# Fitting a minibinder to a HEAT repeat protein

Our starting design is a 63-residue minibinder that lays its third helix across a HEAT repeat domain-containing protein from Pseudomonadota.

Target: MHSENNDWFVRYQLKVTTFWDKVDIADERKLSYLINLFHTAIQENDEDTAELLIDVVFRLDNQSIKVAALNEFLLHDGHFSHQMITKELQDIGHPSSVAIIAKILEQDFKRFEYDASDDGVIAKWFSHALADIGTDEAFELLRKYAKSENKEVANEMRYRLRRITERNNSRNQTSNKNKTNIFKKFLSFIQKL

Starting binder: MTEKEKVLEKIKKLLEESGDYTSEIVGDIILPKVLKSSLSRKEYREVRRKVYSWVFEKEYELK

Folding the sequences together gives this model.
Amino acid sequence: MHSENNDWFVRYQLKVTTFWDKVDIADERKLSYLINLFHTAIQENDEDTAELLIDVVFRLDNQSIKVAALNEFLLHDGHFSHQMITKELQDIGHPSSVAIIAKILEQDFKRFEYDASDDGVIAKWFSHALADIGTDEAFELLRKYAKSENKEVANEMRYRLRRITERNNSRNQTSNKNKTNIFKKFLSFIQKL
Amino acid sequence: MTEKEKVLEKIKKLLEESGDYTSEIVGDIILPKVLKSSLSRKEYREVRRKVYSWVFEKEYELK
Repeated sequence: MHSENNDWFVRYQLKVTTFWDKVDIADERKLSYLINLFHTAIQENDEDTAELLIDVVFRLDNQSIKVAALNEFLLHDGHFSHQMITKELQDIGHPSSVAIIAKILEQDFKRFEYDASDDGVIAKWFSHALADIGTDEAFELLRKYAKSENKEVANEMRYRLRRITERNNSRNQTSNKNKTNIFKKFLSFIQKL
Repeated sequence: MTEKEKVLEKIKKLLEESGDYTSEIVGDIILPKVLKSSLSRKEYREVRRKVYSWVFEKEYELK
């Protein structure tokens, strides 16, 4: 029983790591290939294939293809990785994701309720991504939804705008020192493992 | 209490006691231990999602 779970995981990881070995496609065709496969998996309610394709995309070296695929996958219902995708887009910080988040914010958050029960919690995924992307368009979107009729969304967006102002003031004075200290603490913890 | 719920409770206590909510600790230490449990693939997916959500929530609190 326990070893059978390890067997499926080993086989799964092999599928992820060798995905491109079985498919000889030029980089410029990978995006449409992944999007078509993902769309088919979602249409067929094939959760295992959808999960696989998301993991394949997370491993892409070409950041332009990776961001474009994640932007598209984020718009699809029927998978369970919206927070993880949003966090990855936050970490990458590419401006193209702002338009995708704008489309999401035009709708309610019911399709994300598998992950979180509170609209304020879900709004936080997008407010942090917008803050880290940090373009004028991202800040305009934060200001727009700070006036949302959904009070939980509005509260989070207003809070995020205040935090951005506070962080910018601190960055002018001490922010590099603080980030270095946090990073050094993290490295020390990992080395002790 | 289900096995999934027992696993989640143990992980939550571990994260709270260590105070370390990093994605690396989840991927390198916590999830390999979860794979040794009797969870199904679907249950593993749910555990993985919830644990990463807890880590991201803590990161949000720091920002």

At one end, binder L35, R41 and Y44 gather around target W8, while R41, R45 and R48 pair with the target's acidic D48, E51 and D55. Midway, binder R49, Y52 and F56 cover the surface around target F80 and M84. At the far end, binder Y60 and K63 meet target H128.

Every structure and effect described here rests on computational prediction rather than measurement. Each round makes substitutions in the parent, the best binder so far.

## Round 1

After L39T/R45K/Y60R, how well does this binder bind?

Result: Far less well than before, by prediction. T39 loses a backbone hydrogen bond to target N5, and K45 keeps the salt bridge to target D48 but drops E47 and E51. R60 trades target K124 for Q83. Lost charge pairing is a plausible cause, but no substitution is isolated.

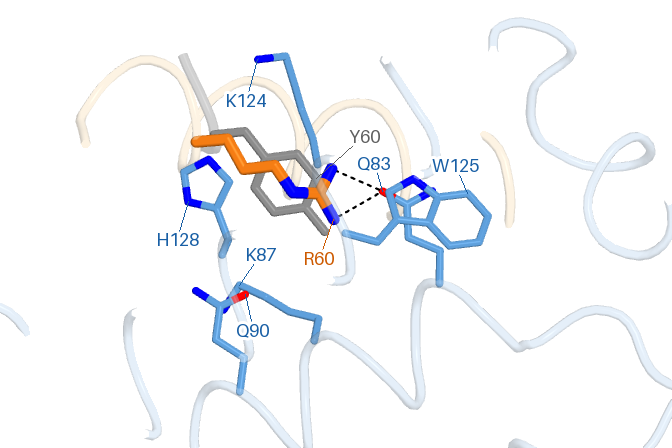
Y60R near target Q83, K124, W125 and H128, with the old side chain gray, the new one orange and target residues blue. Throughout, dashed lines are the polar contacts of just the one model drawn; only those that persist from model to model count as bonds in the text.

## Round 2

What happens to binding if we go with R41M?

Result: Predicted binding is roughly unchanged, so the parent stays. Methionine gives up the salt bridges to target D48 and E51 but still lies against W8 and Y12. Covering those rings may matter more here than carrying a charge.

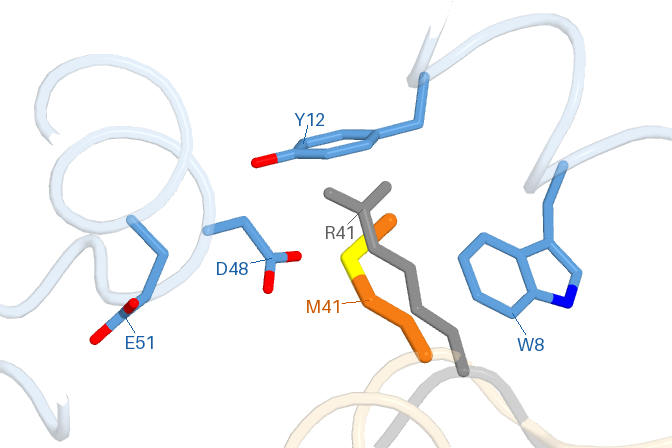
R41M beside target W8, Y12, D48 and E51.

## Round 3

Should we consider E24K/I29A a downgrade from the parent?

Result: No, it is modelled as a lateral move, and is not kept. The charge reversal and the smaller side chain both fall in helix 2, at positions with no lasting hold on the target before or after.

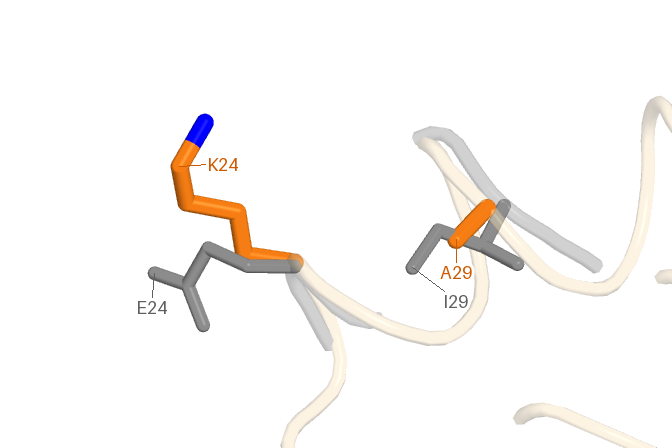
E24K and I29A, with the old binder laid onto the new pose.

## Round 4

How well does the binder hold on after R49V/F56D/Y60H?

Result: Far less well, the prediction says. V49 keeps its neighbours, but D56 loses target M84 and K87, and H60 loses target W125. Shrinking the large aromatics, and putting a charge in place of one, may leave this surface poorly covered.

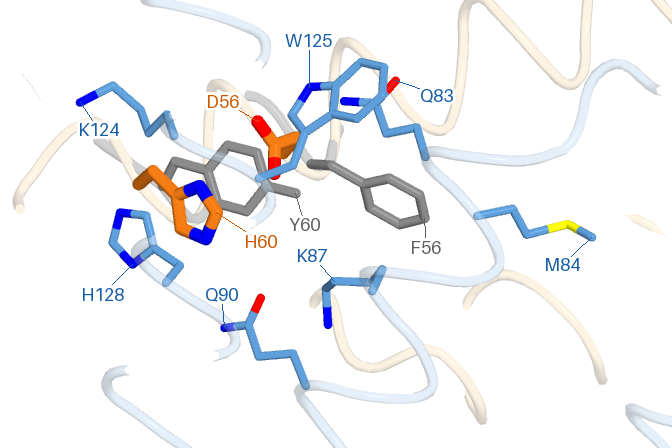
F56D and Y60H among target Q83, M84, K87, W125 and H128.

## Round 5

What does L35M/Y44L/Y60R do to binding?

Result: Very little in the prediction, and the parent stands. In the loop, M35 keeps target F9 but leaves W8, which binder L44 still touches. R60 again hydrogen-bonds to target Q83, so Y60R by itself seems unlikely to explain round 1.

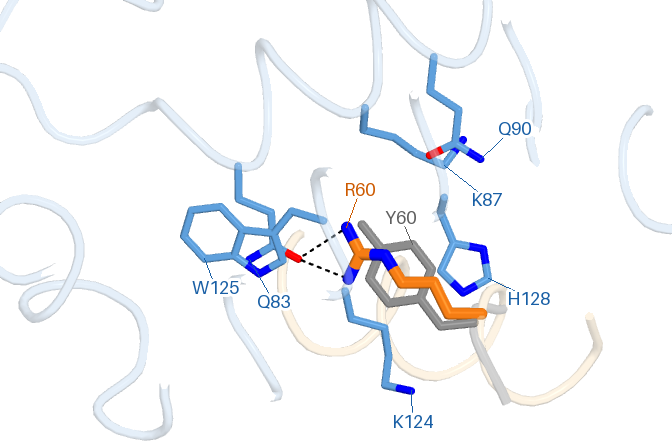
Y60R with target Q83, K124, W125 and H128.

## Round 6

Is R41M/Y60R a step down from the parent?

Result: No, it is a predicted upgrade and becomes the parent. M41 sheds its salt bridges but stays on target W8 and Y12. R60 lies against target W125 and H128, as tyrosine does, and adds a hydrogen bond to Q83. Since R41M alone is neutral, Y60R appears to supply the gain, at least alongside M41.

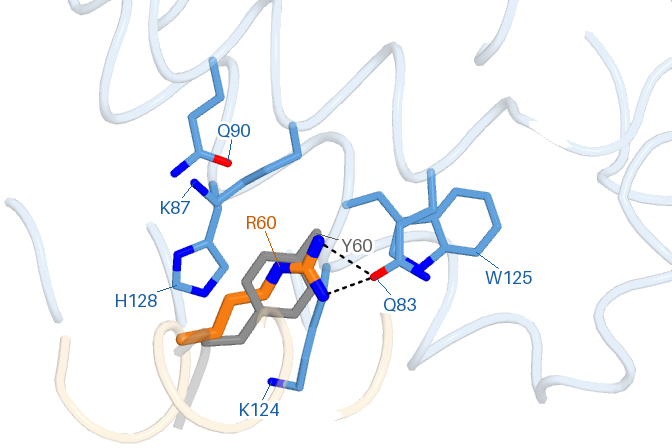
Y60R beside target Q83, W125 and H128.

## Round 7

After L35H/K42I, how well does this binder bind?

Result: About as well as before, as modelled, and neither is kept. Histidine takes over leucine's contact with target F9. I42, in helix 3, forfeits a salt bridge to target E47 that appears dispensable.

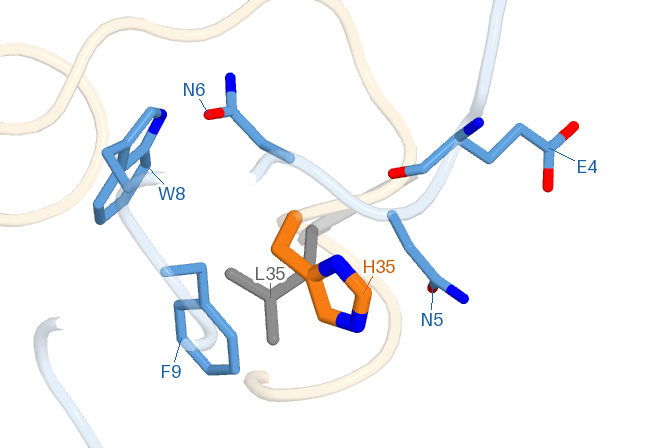
L35H near target N5, N6, W8 and F9.

## Round 8

What happens if we make only L35I?

Result: Computed binding hardly moves, and the parent stays. This loop residue exchanges contact with target F9 for a backbone hydrogen bond to target N6, another sign of a tolerant position.

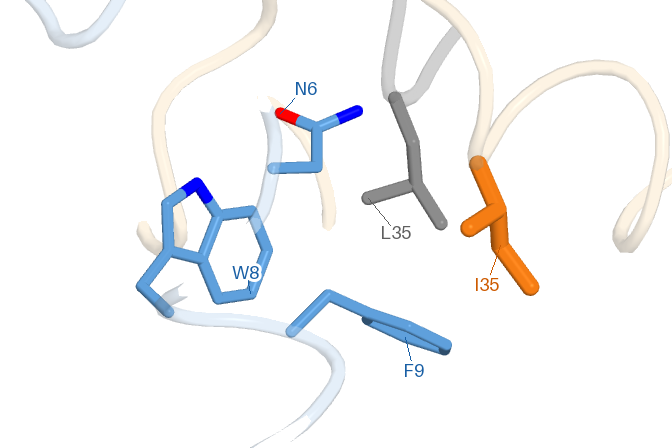
L35I beside target N6, W8 and F9.

## Round 9

Should R45V/F56V count as a downgrade?

Result: Yes, a predicted downgrade. V45 cannot form the salt bridge to target D48, and V56 retains target K87 but loses Q83 and M84. Valine is short and a poor helix former, so either substitution could be responsible.

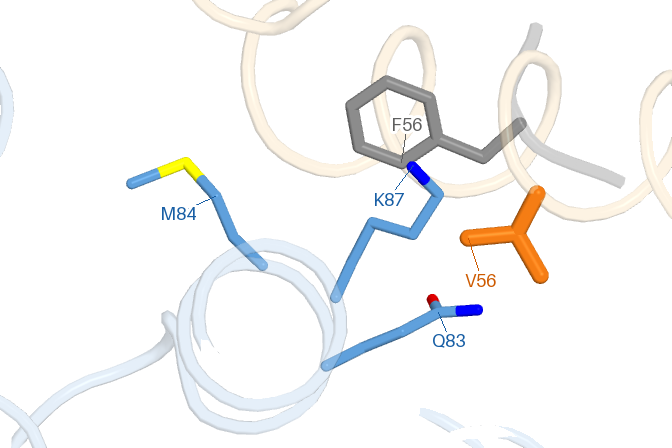
F56V beside target Q83, M84 and K87.

## Round 10

How well does the design bind with Y52I?

Result: It is expected to bind less well. The tyrosine in helix 3 rests on target M84, which isoleucine only grazes. Methionine sits favorably against aromatic rings, and the shorter, branched side chain probably cannot replace that broad face.

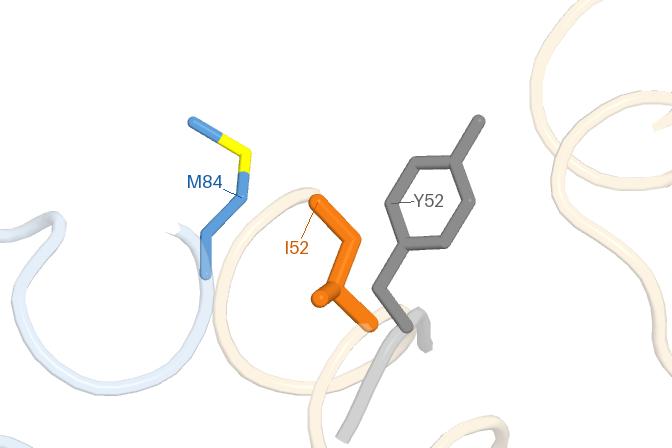
Y52I next to target M84.

## Round 11

What becomes of binding with R48N/S53Q?

Result: It weakens in the prediction. Short, neutral N48 loses the salt bridge to target D55, while Q53 moves its hydrogen bond from target Q83 to the backbone of D115. Either change in helix 3 could carry the cost.

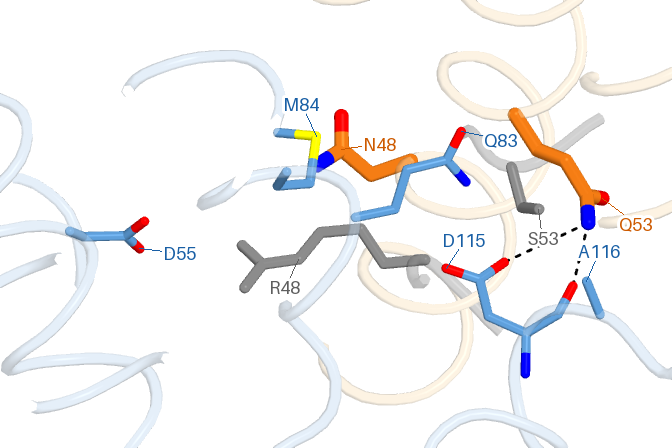
R48N and S53Q with target D55, Q83, M84 and D115.

## Round 12

Would we call T22S/K36T/S53Q a downgrade?

Result: Yes, as modelled. Binder loop positions 22 and 36 have little or no contact either way. Q53 loses serine's hydrogen bond and merely brushes target Q83 and D115, making it a suspect, though an unproven one.

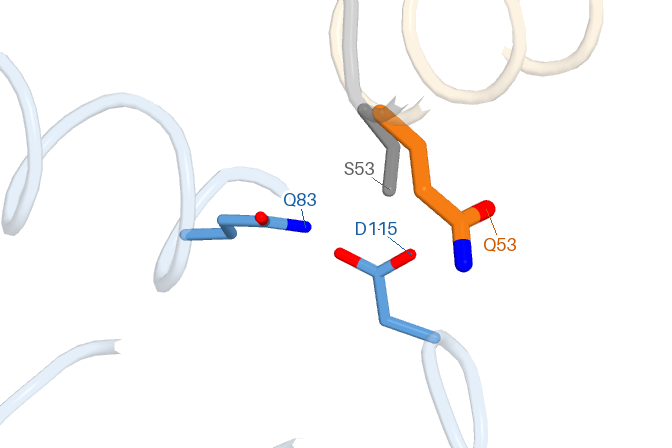
S53Q near target Q83 and D115.

## Round 13

After L39Y, how well does this binder bind?

Result: Less well, by prediction. Y39 gains a backbone hydrogen bond to target W8, but the pose shifts, and binder P32 replaces L35 on target F9. The bulkier ring may disturb how this loop sits.

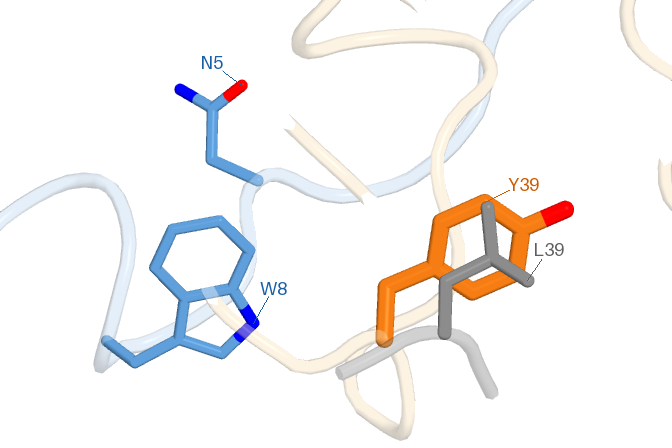
L39Y beside target N5 and W8.

## Round 14

What happens to binding if we go with R49K?

Result: Predicted binding gets much weaker. The parent's arginine lies against target F80 and Y114 and forms a salt bridge with D115, whereas lysine only touches D115. The charge is the same, so arginine's flat guanidinium group, suited to both rings and carboxylates, probably makes the difference.

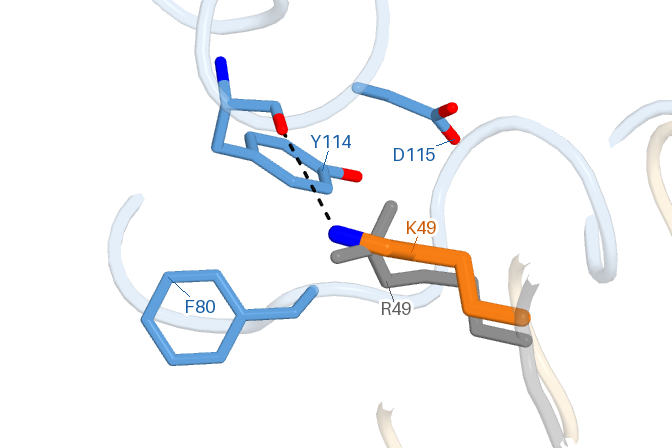
R49K with target F80, Y114 and D115.

## Round 15

Is R49K/S53N/K63R a downgrade from the parent?

Result: Yes, a large one in the prediction. K49 turns to target E51 and the backbone of F80, and N53 hydrogen-bonds to target Q83 and D115. Terminal R63 keeps target D132 but nears the like-charged R167. Round 14 suggests that R49K could account for the loss alone.

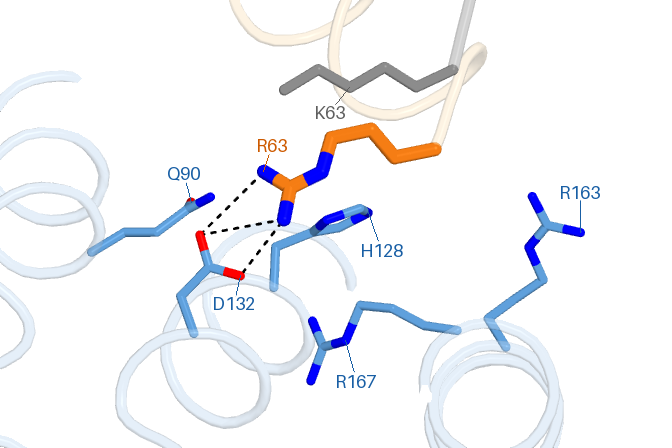
K63R among target H128, D132, R163 and R167.

## Round 16

How well does the binder do after T22N/M41I?

Result: About as well as before, by computation, so the parent remains. N22 stays clear of the target, and I41 keeps target W8 while losing Y12. Every residue tried at binder position 41 reaches target W8, which may be its main job.

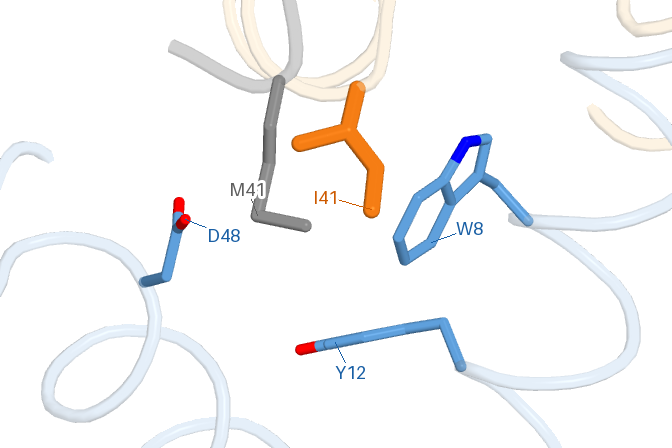
M41I beside target W8, Y12 and D48.

## Round 17

What does E24R/L35I/S53Q do to binding?

Result: Predicted binding improves, and all three pass into the new parent. R24 has no stable partner, I35 stays on target F9, and Q53 only skims target Q83. The pose shifts, however, bringing binder Y21 and S23 onto target K87, E88 and D91, while binder F56 and R60 give up some contacts.

Replacing glutamate with arginine might ease helix 2 toward that acidic patch. Yet E24R is never tested alone, and the similar E24K brings no gain in round 3, so the credit belongs to the combination.

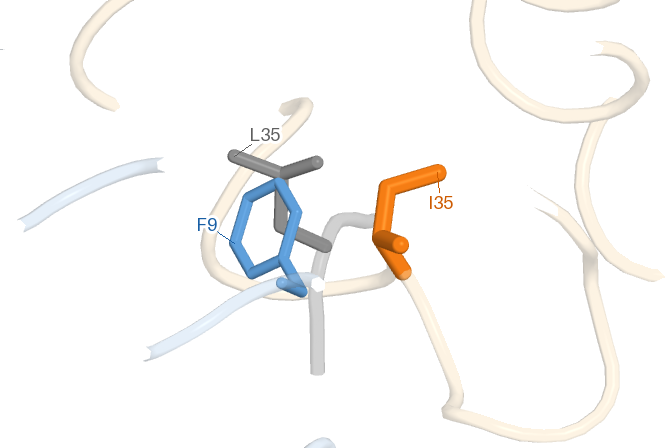
L35I beside target F9, with the old binder laid onto the new pose.

## Round 18

Should we consider L31I a downgrade?

Result: No, it is a predicted upgrade and is kept. Neither side chain at this helix 2 position engages the target steadily, so the contacts do not explain the gain.

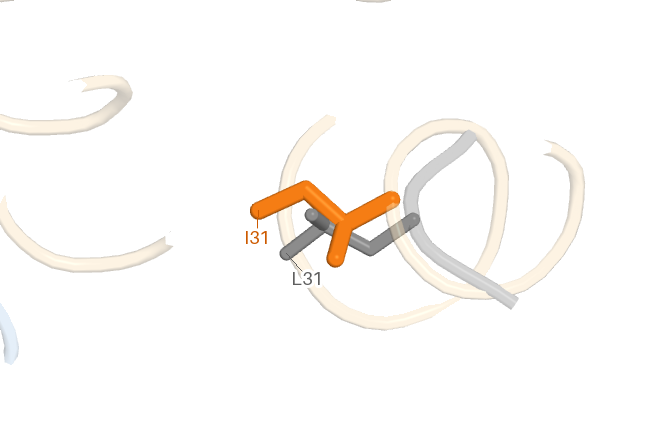
A close-up of L31I in the binder.

## What does this target want?

The best design carries E24R/L31I/L35I/R41M/S53Q/Y60R. It is predicted to bind far better than the start, with a confidently modelled interface.

Final binder: MTEKEKVLEKIKKLLEESGDYTSRIVGDIIIPKVIKSSLSMKEYREVRRKVYQWVFEKERELK

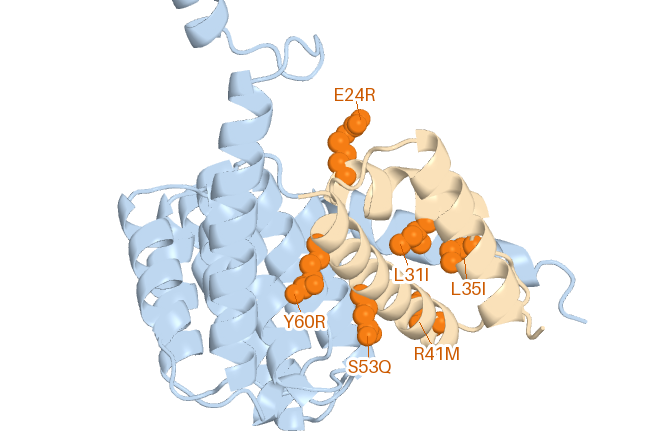
The final complex, with the target pale blue, the binder pale orange and side chains that differ from the start as orange spheres.

The predictions favor an interface carried by helix 3. The clearest preferences, each tested singly, are arginine at binder position 49, near target D115, and an aromatic ring at 52, against target M84. Arginine at 60 helps alongside M41, and ends up against target H128 and Y159 with a salt bridge to E156. Combined substitutions suggest also keeping binder R45 and R48 for the target's acidic patch, and F56 for the surface around target Q83 and K87.

Near target W8 and F9, binder positions 35 and 41 accept several side chains that can lie against a ring. The final design also brings binder S23 onto target E88 and D91, and L31I shows that a position away from the interface can matter.

The predictions argue against lysine at binder position 49, tyrosine at 39, and smaller residues in place of the central aromatics. Glutamine at 53 depends on its context, appearing in both losing and winning designs.